# Refining a minibinder against a CDGSH iron-binding protein

The starting design is an 86-residue minibinder with three helices. Its second helix lies against the target and supplies most of the interface, while the first and third add salt bridges. The target is an iron-binding zinc finger CDGSH type domain-containing protein from Chlorophyta, or possibly one domain of it.

Target sequence: MAMSLRASLARVAAQPARVGRRSVVSVQATGVINPSVKKDLDKVVDTIKADEIEGKKGVFCRCWRSAKFPYCDGKHAAHNKETGDNVGPLIIEKP

Starting design: SDEELEEMKKKRDEMEKQIDELEKKAPEDEGYNKVYKSASIYFYTYEEAEAAEDEEEREELMEELEETHEEYTKLFEKYMKEIEAR

A model of the two together, with the target as the first chain:
């Protein structure tokens, strides 16, 4: 009886399930948000000045999957389709 | 229409290829960043157009794709010409 409660907590913490509704979203790469971008750096930081935005707006990656990081290349759509996620870009519009 | 969207997808695929070639020829060049900035609008707008269910919304997005492609093409040709002239 007490083991089923602890097993329930352990399933949340120890066993990221890949099936069922409560396990439909599992974190791949064990909690890594950035799987591949500039892994030789301690920290990935991009600074964009407002006047560097060409045209009416700038569209920037928030999925960490873009091959053109920090710029959006649409990879968030494929990521969402494959994983059930809902990530979209950051859009900065000029005043 | 589905045919127009397929043409825009073809343009997207060509842009990805062109950007890859530019990166190989001139990694870390400032022109490369400007080309990417322009292309990112196209890439995002394409995904929005593909997902749009409303015909009026899709047509507006198609117009934006055409405008964005023209701007991208100007930038790409400018920086490719500069790189080849070195």
């Amino acid at each position: 009886m007490a083991m089923s409660l602890r097993a329930s907590l352990a399933r949340v913490a120890a066993q990221p399930a890949r099936v069922g509704r409560r396990s439909v979203v599992s974190v791949q790469a064990t909690g890594v948000i950035n799987p591949s971008v500039k892994k030789d750096l301690d920290k990935v930081v991009d600074t964009i000045k407002a006047d560097e935005i060409e045209g009416k707006k700038g569209v920037f990656c928030r999925c960490w999957r873009s091959a053109k990081f920090p710029y959006c290349d649409g990879k968030h759509a494929a990521h969402n389709k494959e994983t059930g996620d809902n990530v979209g870009p950051l859009i900065i519009e000029k005043p | 229409s589905d045919e127009e969207l397929e043409e825009m997808k073809k343009k997207r695929d060509e842009m990805e290829k062109q950007i890859d070639e530019l990166e190989k020829k001139a990694p870390e060049d400032e022109g490369y960043n400007k080309v990417y900035k322009s292309a990112s609008i196209y890439f995002y707008t394409y995904e929005e157009a593909e997902a749009a269910e409303d015909e009026e919304e899709r047509e507006e997005l198609m117009e934006e794709l055409e405008e964005t492609h023209e701007e991208y093409t100007k930038l790409f040709e400018k920086y490719m010409k500069e790189i080849e002239a070195r």

Target residues are always labelled as such; all others belong to the binder. Along helix 2, Y36 and K37 meet target Y71, I41 touches target K57, and F43 touches target D73. Y44 rests on target V59, P89 and I91, and E47 reaches target A77. From the flanking helices, D20 pairs with target K68 and E64 with target K57.

All structures and binding outcomes here are computed predictions, not laboratory measurements. Each variant is built on, and compared with, the best design so far, called the template.

## 1. E30R+K37I

In helix 2, E30 has no stable contact with the target. K37 makes a salt bridge to target E52, hydrogen-bonds to its backbone and leans on target Y71. Against the starting design, E30R+K37I is predicted to bind far better, and it becomes the template.

R30 takes over the salt bridge, while I37 nestles against target E52, I53, F60 and Y71. N33 gains hydrogen bonds to target E52 and Y71, though Y36 loses target K68. The pair plausibly fills a hydrophobic patch while preserving the charge pairing, but neither mutation can be credited alone.

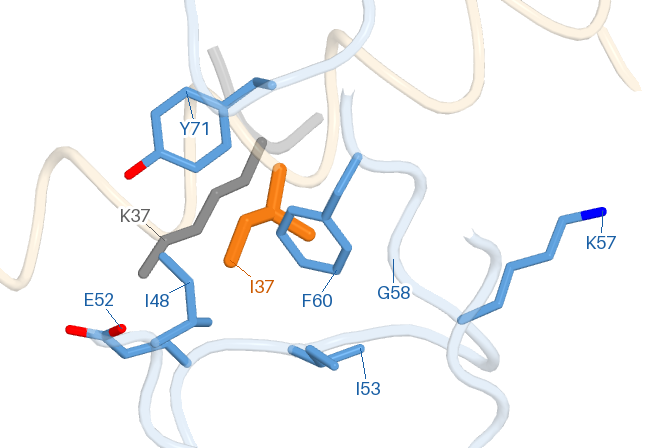
K37I among target I53, F60 and Y71, with the old side chain gray, the new one orange and target residues blue. Here and below, any dashes link polar atoms that lie close in one sampled model; the text counts only contacts that most of the models share.

## 2. K34I

K34, on helix 2, lies against target E52 and E54 and forms a salt bridge with the latter. For K34I, the predicted call is worse binding.

Isoleucine touches both glutamates but cannot pair with their charge. I19 also loses target K68, and gains elsewhere, including a bridge from R30 to target D51, do not compensate. A purely hydrocarbon side chain probably suits this acidic spot poorly.

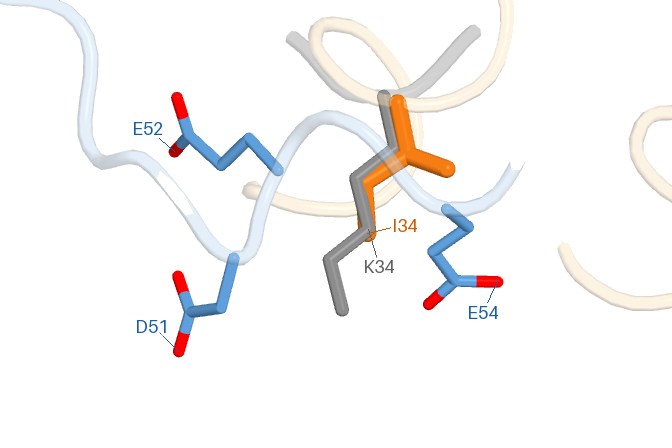
K34I beside target D51, E52 and E54.

## 3. K34Q

The same lysine, paired with target E54, now becomes a neutral amide. Consider K34Q, which is predicted to leave binding about the same. The template keeps K34.

Q34 hydrogen-bonds to target E54, while N33 and I37 lose some packing. Read alongside K34I, this suggests that the glutamate needs a polar partner, though not necessarily a charged one.

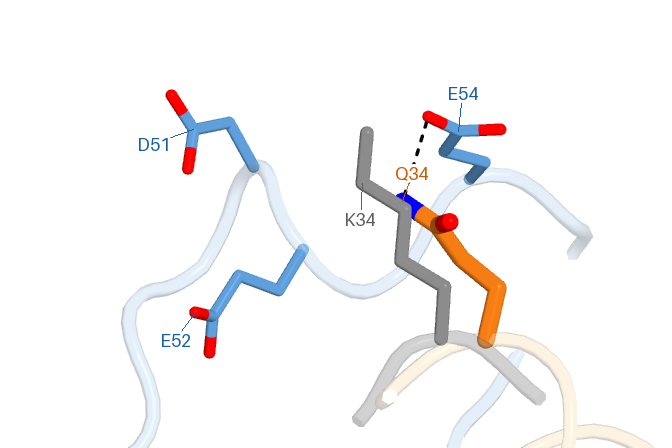
K34Q beside target D51, E52 and E54.

## 4. R30H+E47I

These positions sit toward opposite ends of helix 2, where R30 pairs with target E52 and E47 rests on target G74 and A77. In predicted binding, the R30H+E47I variant is essentially unchanged and is not kept.

H30 makes no lasting contact, whereas I47 preserves the glutamate's packing. Unless the two effects cancel, the bridge from position 30 is dispensable and position 47 does not need a charge.

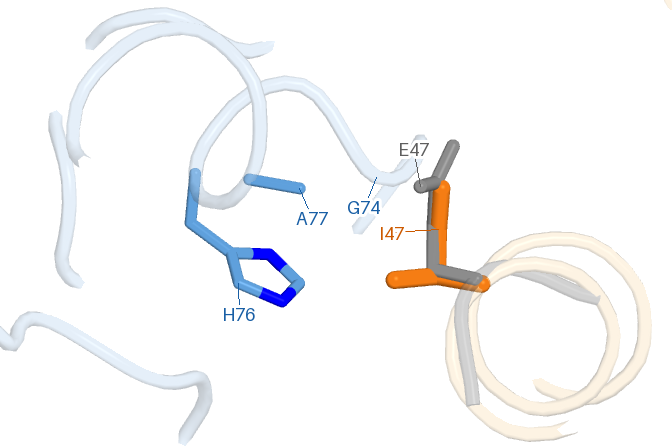
E47I near target G74, H76 and A77.

## 5. S40T

S40, midway along helix 2, sits against target V59 and C72 and hydrogen-bonds to the valine's backbone. Relative to the template, S40T is predicted to bind far worse.

The binder can no longer be placed reliably on the target, so there are no new contacts to read. Threonine retains the hydroxyl but adds a methyl group, which suggests that this site has very little spare room.

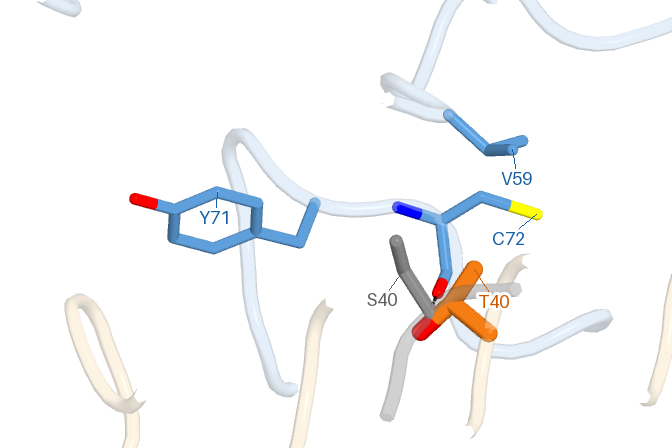
S40T with target V59, Y71 and C72.

## 6. R30Q

This mutation replaces only the arginine that pairs with target E52. The computed call on R30Q is no real difference, so R30 stays.

Q30 merely grazes target K49 and E52. Like histidine, glutamine gives up the salt bridge at no evident cost, implying that this pairing contributes little.

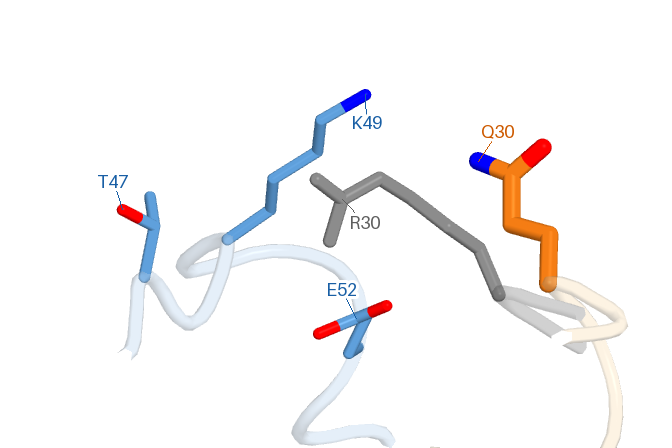
R30Q near target T47, K49 and E52.

## 7. I41V

I41, on helix 2, leans against target K57. Consider I41V, which is predicted to improve binding and is carried into the template.

Valine touches the same lysine, so the contacts do not explain the gain. One possibility is that a side chain shorter by one carbon fits more comfortably.

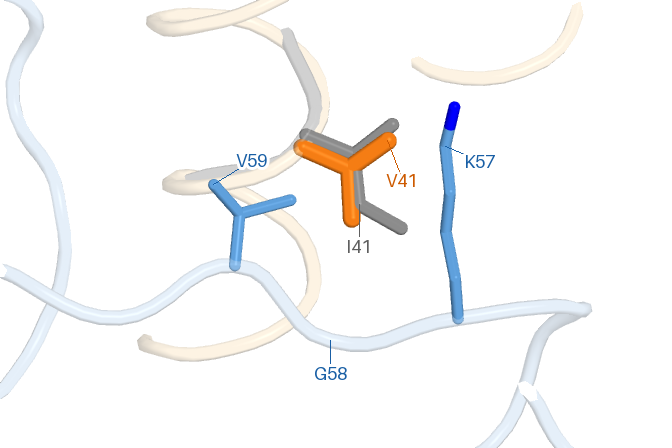
I41V against target K57, G58 and V59.

## 8. E16K

E16 lies on helix 1 without a regular target partner, and lysine reverses its charge. Binding-wise, the E16K variant is modelled as about unchanged, and the template stands.

K16 only brushes target D73, while E23 gains a salt bridge to target K68. Bringing opposite charges near each other need not help, perhaps because water competes for them.

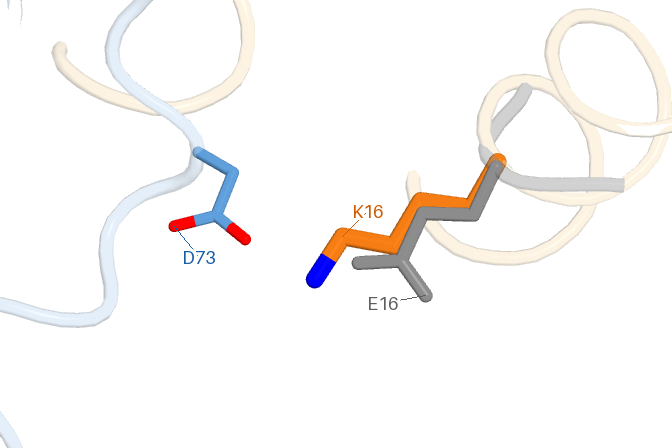
E16K near target D73.

## 9. E47D+E64D

E47 rests on target G74 and A77, and E64 on helix 3 pairs with target K57. Each mutation removes one methylene and keeps the charge. Compared with the template, E47D+E64D has far worse predicted binding.

D47 scarcely reaches target G74, and D64 loses its partner. Packing also disappears between S40 and target V59, and between F43 and target D73. Lost reach is a likely cause, although this variant cannot divide the blame.

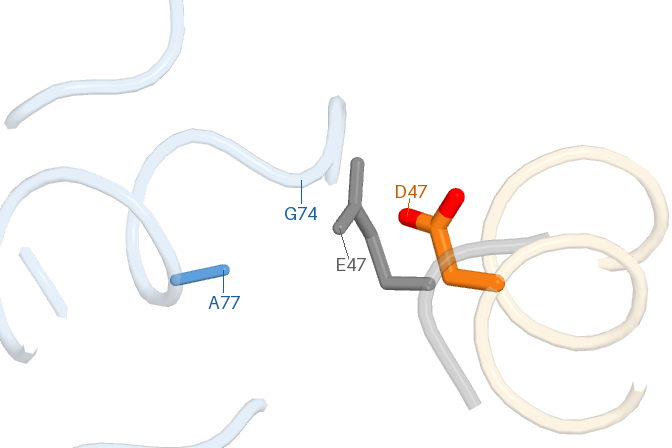
E47D near target G74 and A77.

## 10. Y36D+S40M

Y36 lies on target Y71. In the current template, S40 touches target V59 and C72 and hydrogen-bonds to the cysteine's backbone. For Y36D+S40M, the prediction is far worse binding.

No dependable arrangement of the complex emerges. Methionine may overcrowd the serine's site, consistent with S40T, and aspartate removes an aromatic surface. Either or both could be responsible.

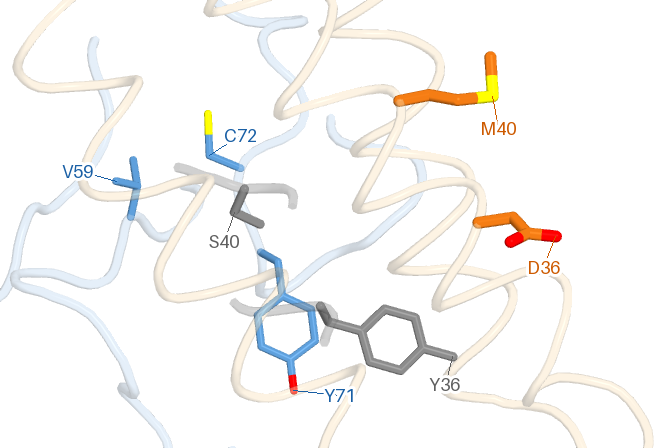
Y36D+S40M laid onto the earlier design's pose, with target V59, Y71 and C72.

## 11. D20Y

D20, on helix 1, forms a salt bridge with target K68. Consider D20Y, which is expected to leave binding much as it is. The template retains D20.

The tyrosine finds no steady partner on the target. As at position 30, a salt bridge vanishes without a clear penalty, so it is probably a minor part of the interface.

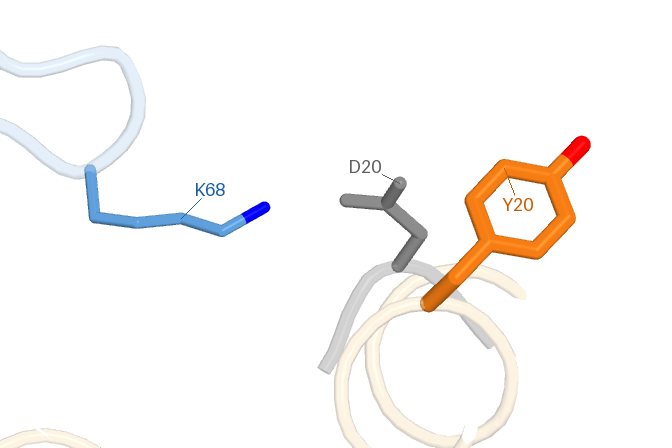
D20Y near target K68.

## 12. I37W+F43H

I37 sits among target E52, I53, F60 and Y71, while F43, farther along helix 2, touches target D73. In modelled binding, the I37W+F43H variant is severely impaired.

Its position on the target is too uncertain to assign contacts. Tryptophan may be too large for the space isoleucine occupies, and histidine is more polar than phenylalanine, but the effects cannot be separated.

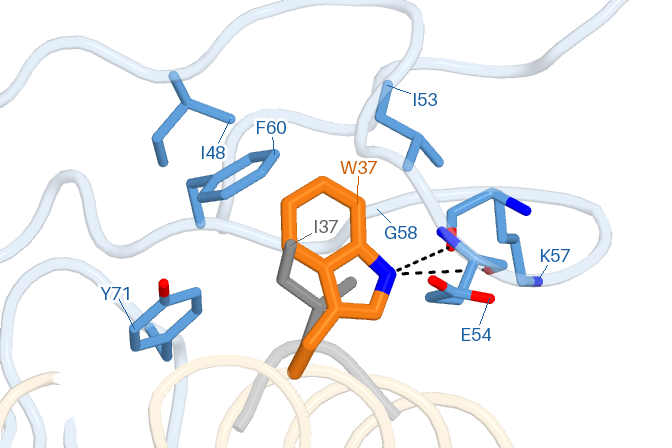
I37W among target I48, I53, F60 and Y71.

## 13. E16R+F43K

E16 has no consistent target contact, and F43 lies against target D73. Both become positively charged. Set against the template, E16R+F43K is computed to bind far worse.

The complex has no trustworthy geometry. The tolerance of E16K casts suspicion on losing the F43 ring, though that mutation is not tested alone. A nearby aspartate does not guarantee that a lysine will fit.

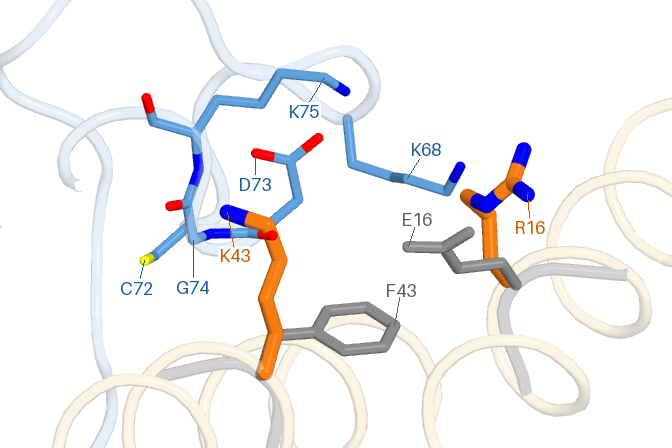
E16R+F43K laid onto the earlier design's pose, with target K68, C72, D73 and G74.

## 14. Y36M

Y36 rests on target Y71, and methionine replaces its ring with a flexible, nonpolar chain. The predicted call on Y36M is better binding, and this variant becomes the template.

M36 touches both target K68 and Y71. R30 adds packing on target E52 and a salt bridge to target D51, and Y79 hydrogen-bonds to target E54 as L75 loses contact with it. Methionine may adapt better to the surface formed by the target's lysine and tyrosine, though the distant adjustments could also contribute.

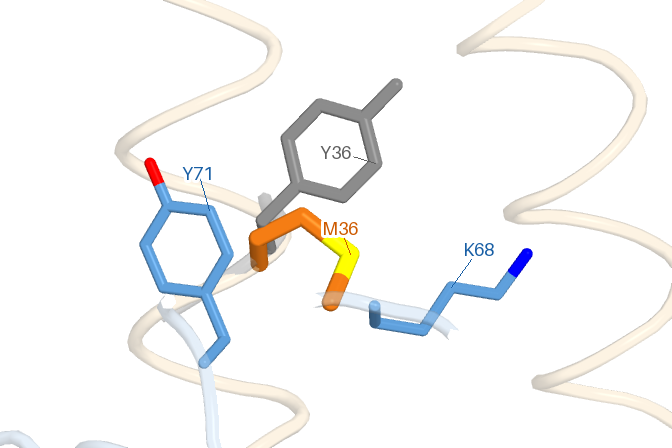
Y36M beside target K68 and Y71.

## 15. E23N+M36R

In this template, E23 on helix 1 pairs with target K68, and M36 lies against target K68 and Y71. Consider E23N+M36R, which is predicted to weaken binding.

N23 loses the salt bridge, and I19 no longer touches target K68. R36 keeps the methionine's contacts but brings a positive charge close to that lysine. Lost attraction and added repulsion may both play a part.

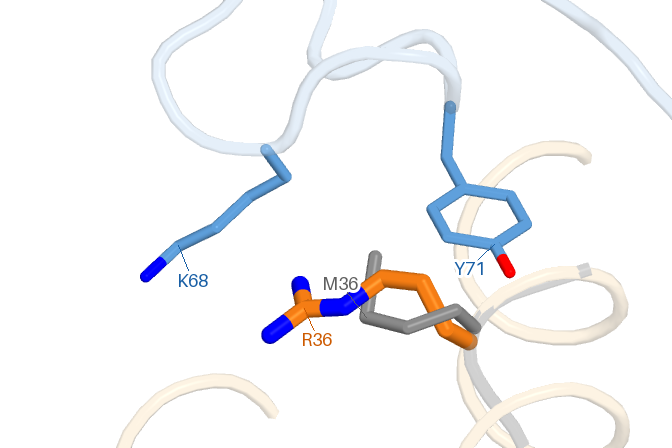
M36R beside target K68 and Y71.

## 16. E47D

E47, which rests on target G74 and A77, is now shortened with E64 left intact. Binding-wise, the E47D variant is predicted to be greatly impaired.

D47 only skims target D73, G74 and A77, and a new hydrogen bond from R12 to the backbone of target D73 does not rescue it. This mutation alone could therefore account for the loss in variant 9. Since isoleucine is tolerated in variant 4, packing probably matters more here than charge.

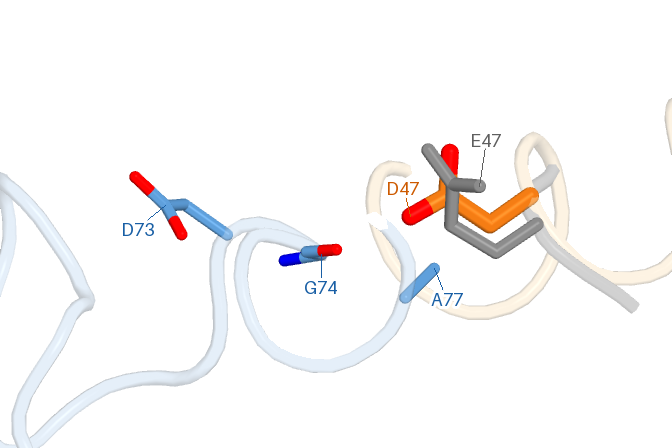
E47D near target D73, G74 and A77.

## 17. S38E

S38 is on helix 2 but makes no persistent contact with the target. Against the template, S38E gives roughly equivalent predicted binding and is not adopted.

E38 makes glancing contact with target G55, while V41 picks up target V59 and L75 regains target E54. Position 38 probably lies at the rim, with room for a longer side chain but little to gain.

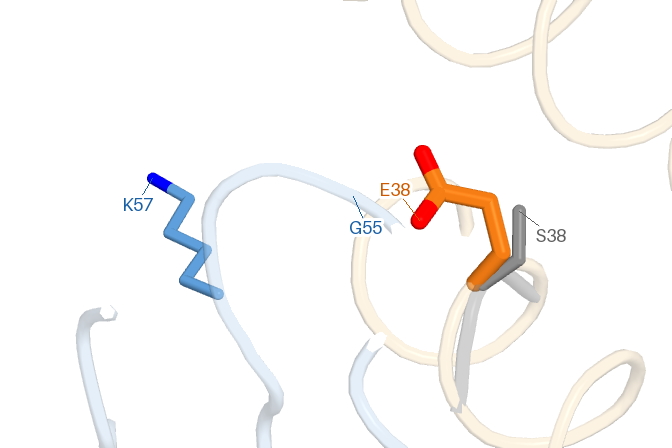
S38E near target G55 and K57.

## 18. K74R

K74, on helix 3, has no settled target partner. For K74R, the computed call is no appreciable difference, and the template stays.

Arginine does not engage the target either, which fits a charge-preserving swap outside the contact surface.

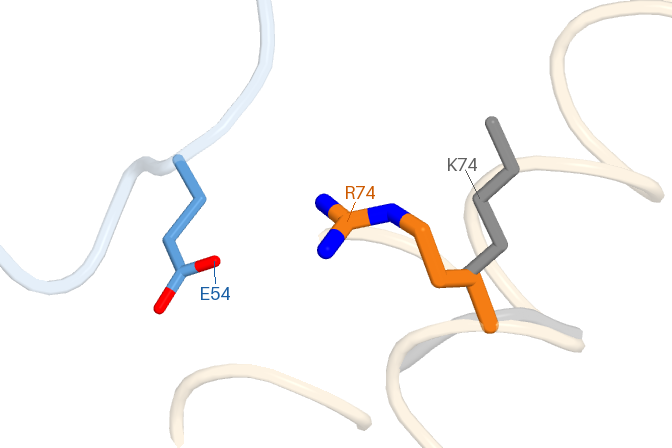
K74R with target E54.

## What this target wants from a binder

The best design is variant 14, which carries E30R+Y36M+K37I+I41V. It is predicted to bind far better than the start, with a confidently modelled interface.

Final design: SDEELEEMKKKRDEMEKQIDELEKKAPEDRGYNKVMISASVYFYTYEEAEAAEDEEEREELMEELEETHEEYTKLFEKYMKEIEAR

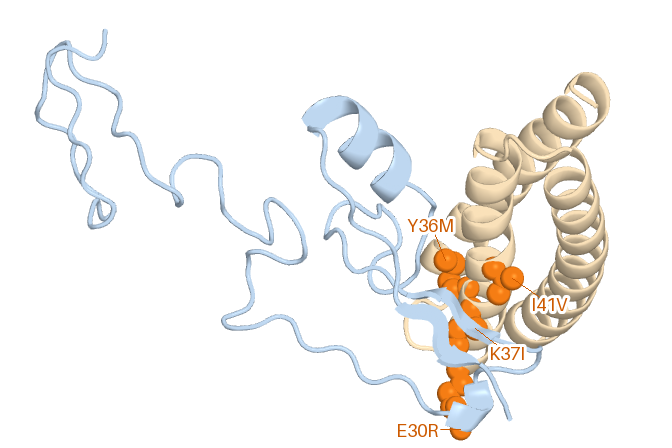
The whole final complex, with the target pale blue, the binder pale orange and the side chains that differ from the start as orange spheres.

The predictions favor a closely fitting helix 2 with moderately sized nonpolar side chains: methionine at 36 against target K68 and Y71, isoleucine at 37 against target I53, F60 and Y71, and valine at 41 against target K57. Among these, they favor a small serine at 40, hydrogen-bonded to the target backbone.

Farther along, the best design keeps F43 on target C72 and D73, and Y44 on target V59, H76, P89 and I91, although Y44 is never varied. Position 47 appears to need enough side chain to rest on target G74 and A77, as glutamate and isoleucine do. Position 34 favors a polar partner for target E54, either lysine or glutamine. The salt bridges from 20 and 30 seem individually optional, and the single mutations at 16, 38 and 74 change little.

The predictions argue against threonine at 40, aspartate at 47 and isoleucine at 34. With less certainty, because the evidence comes from paired mutations, they also discourage bulky residues at 37 or 40, a charge at 36, and polar replacements for F43.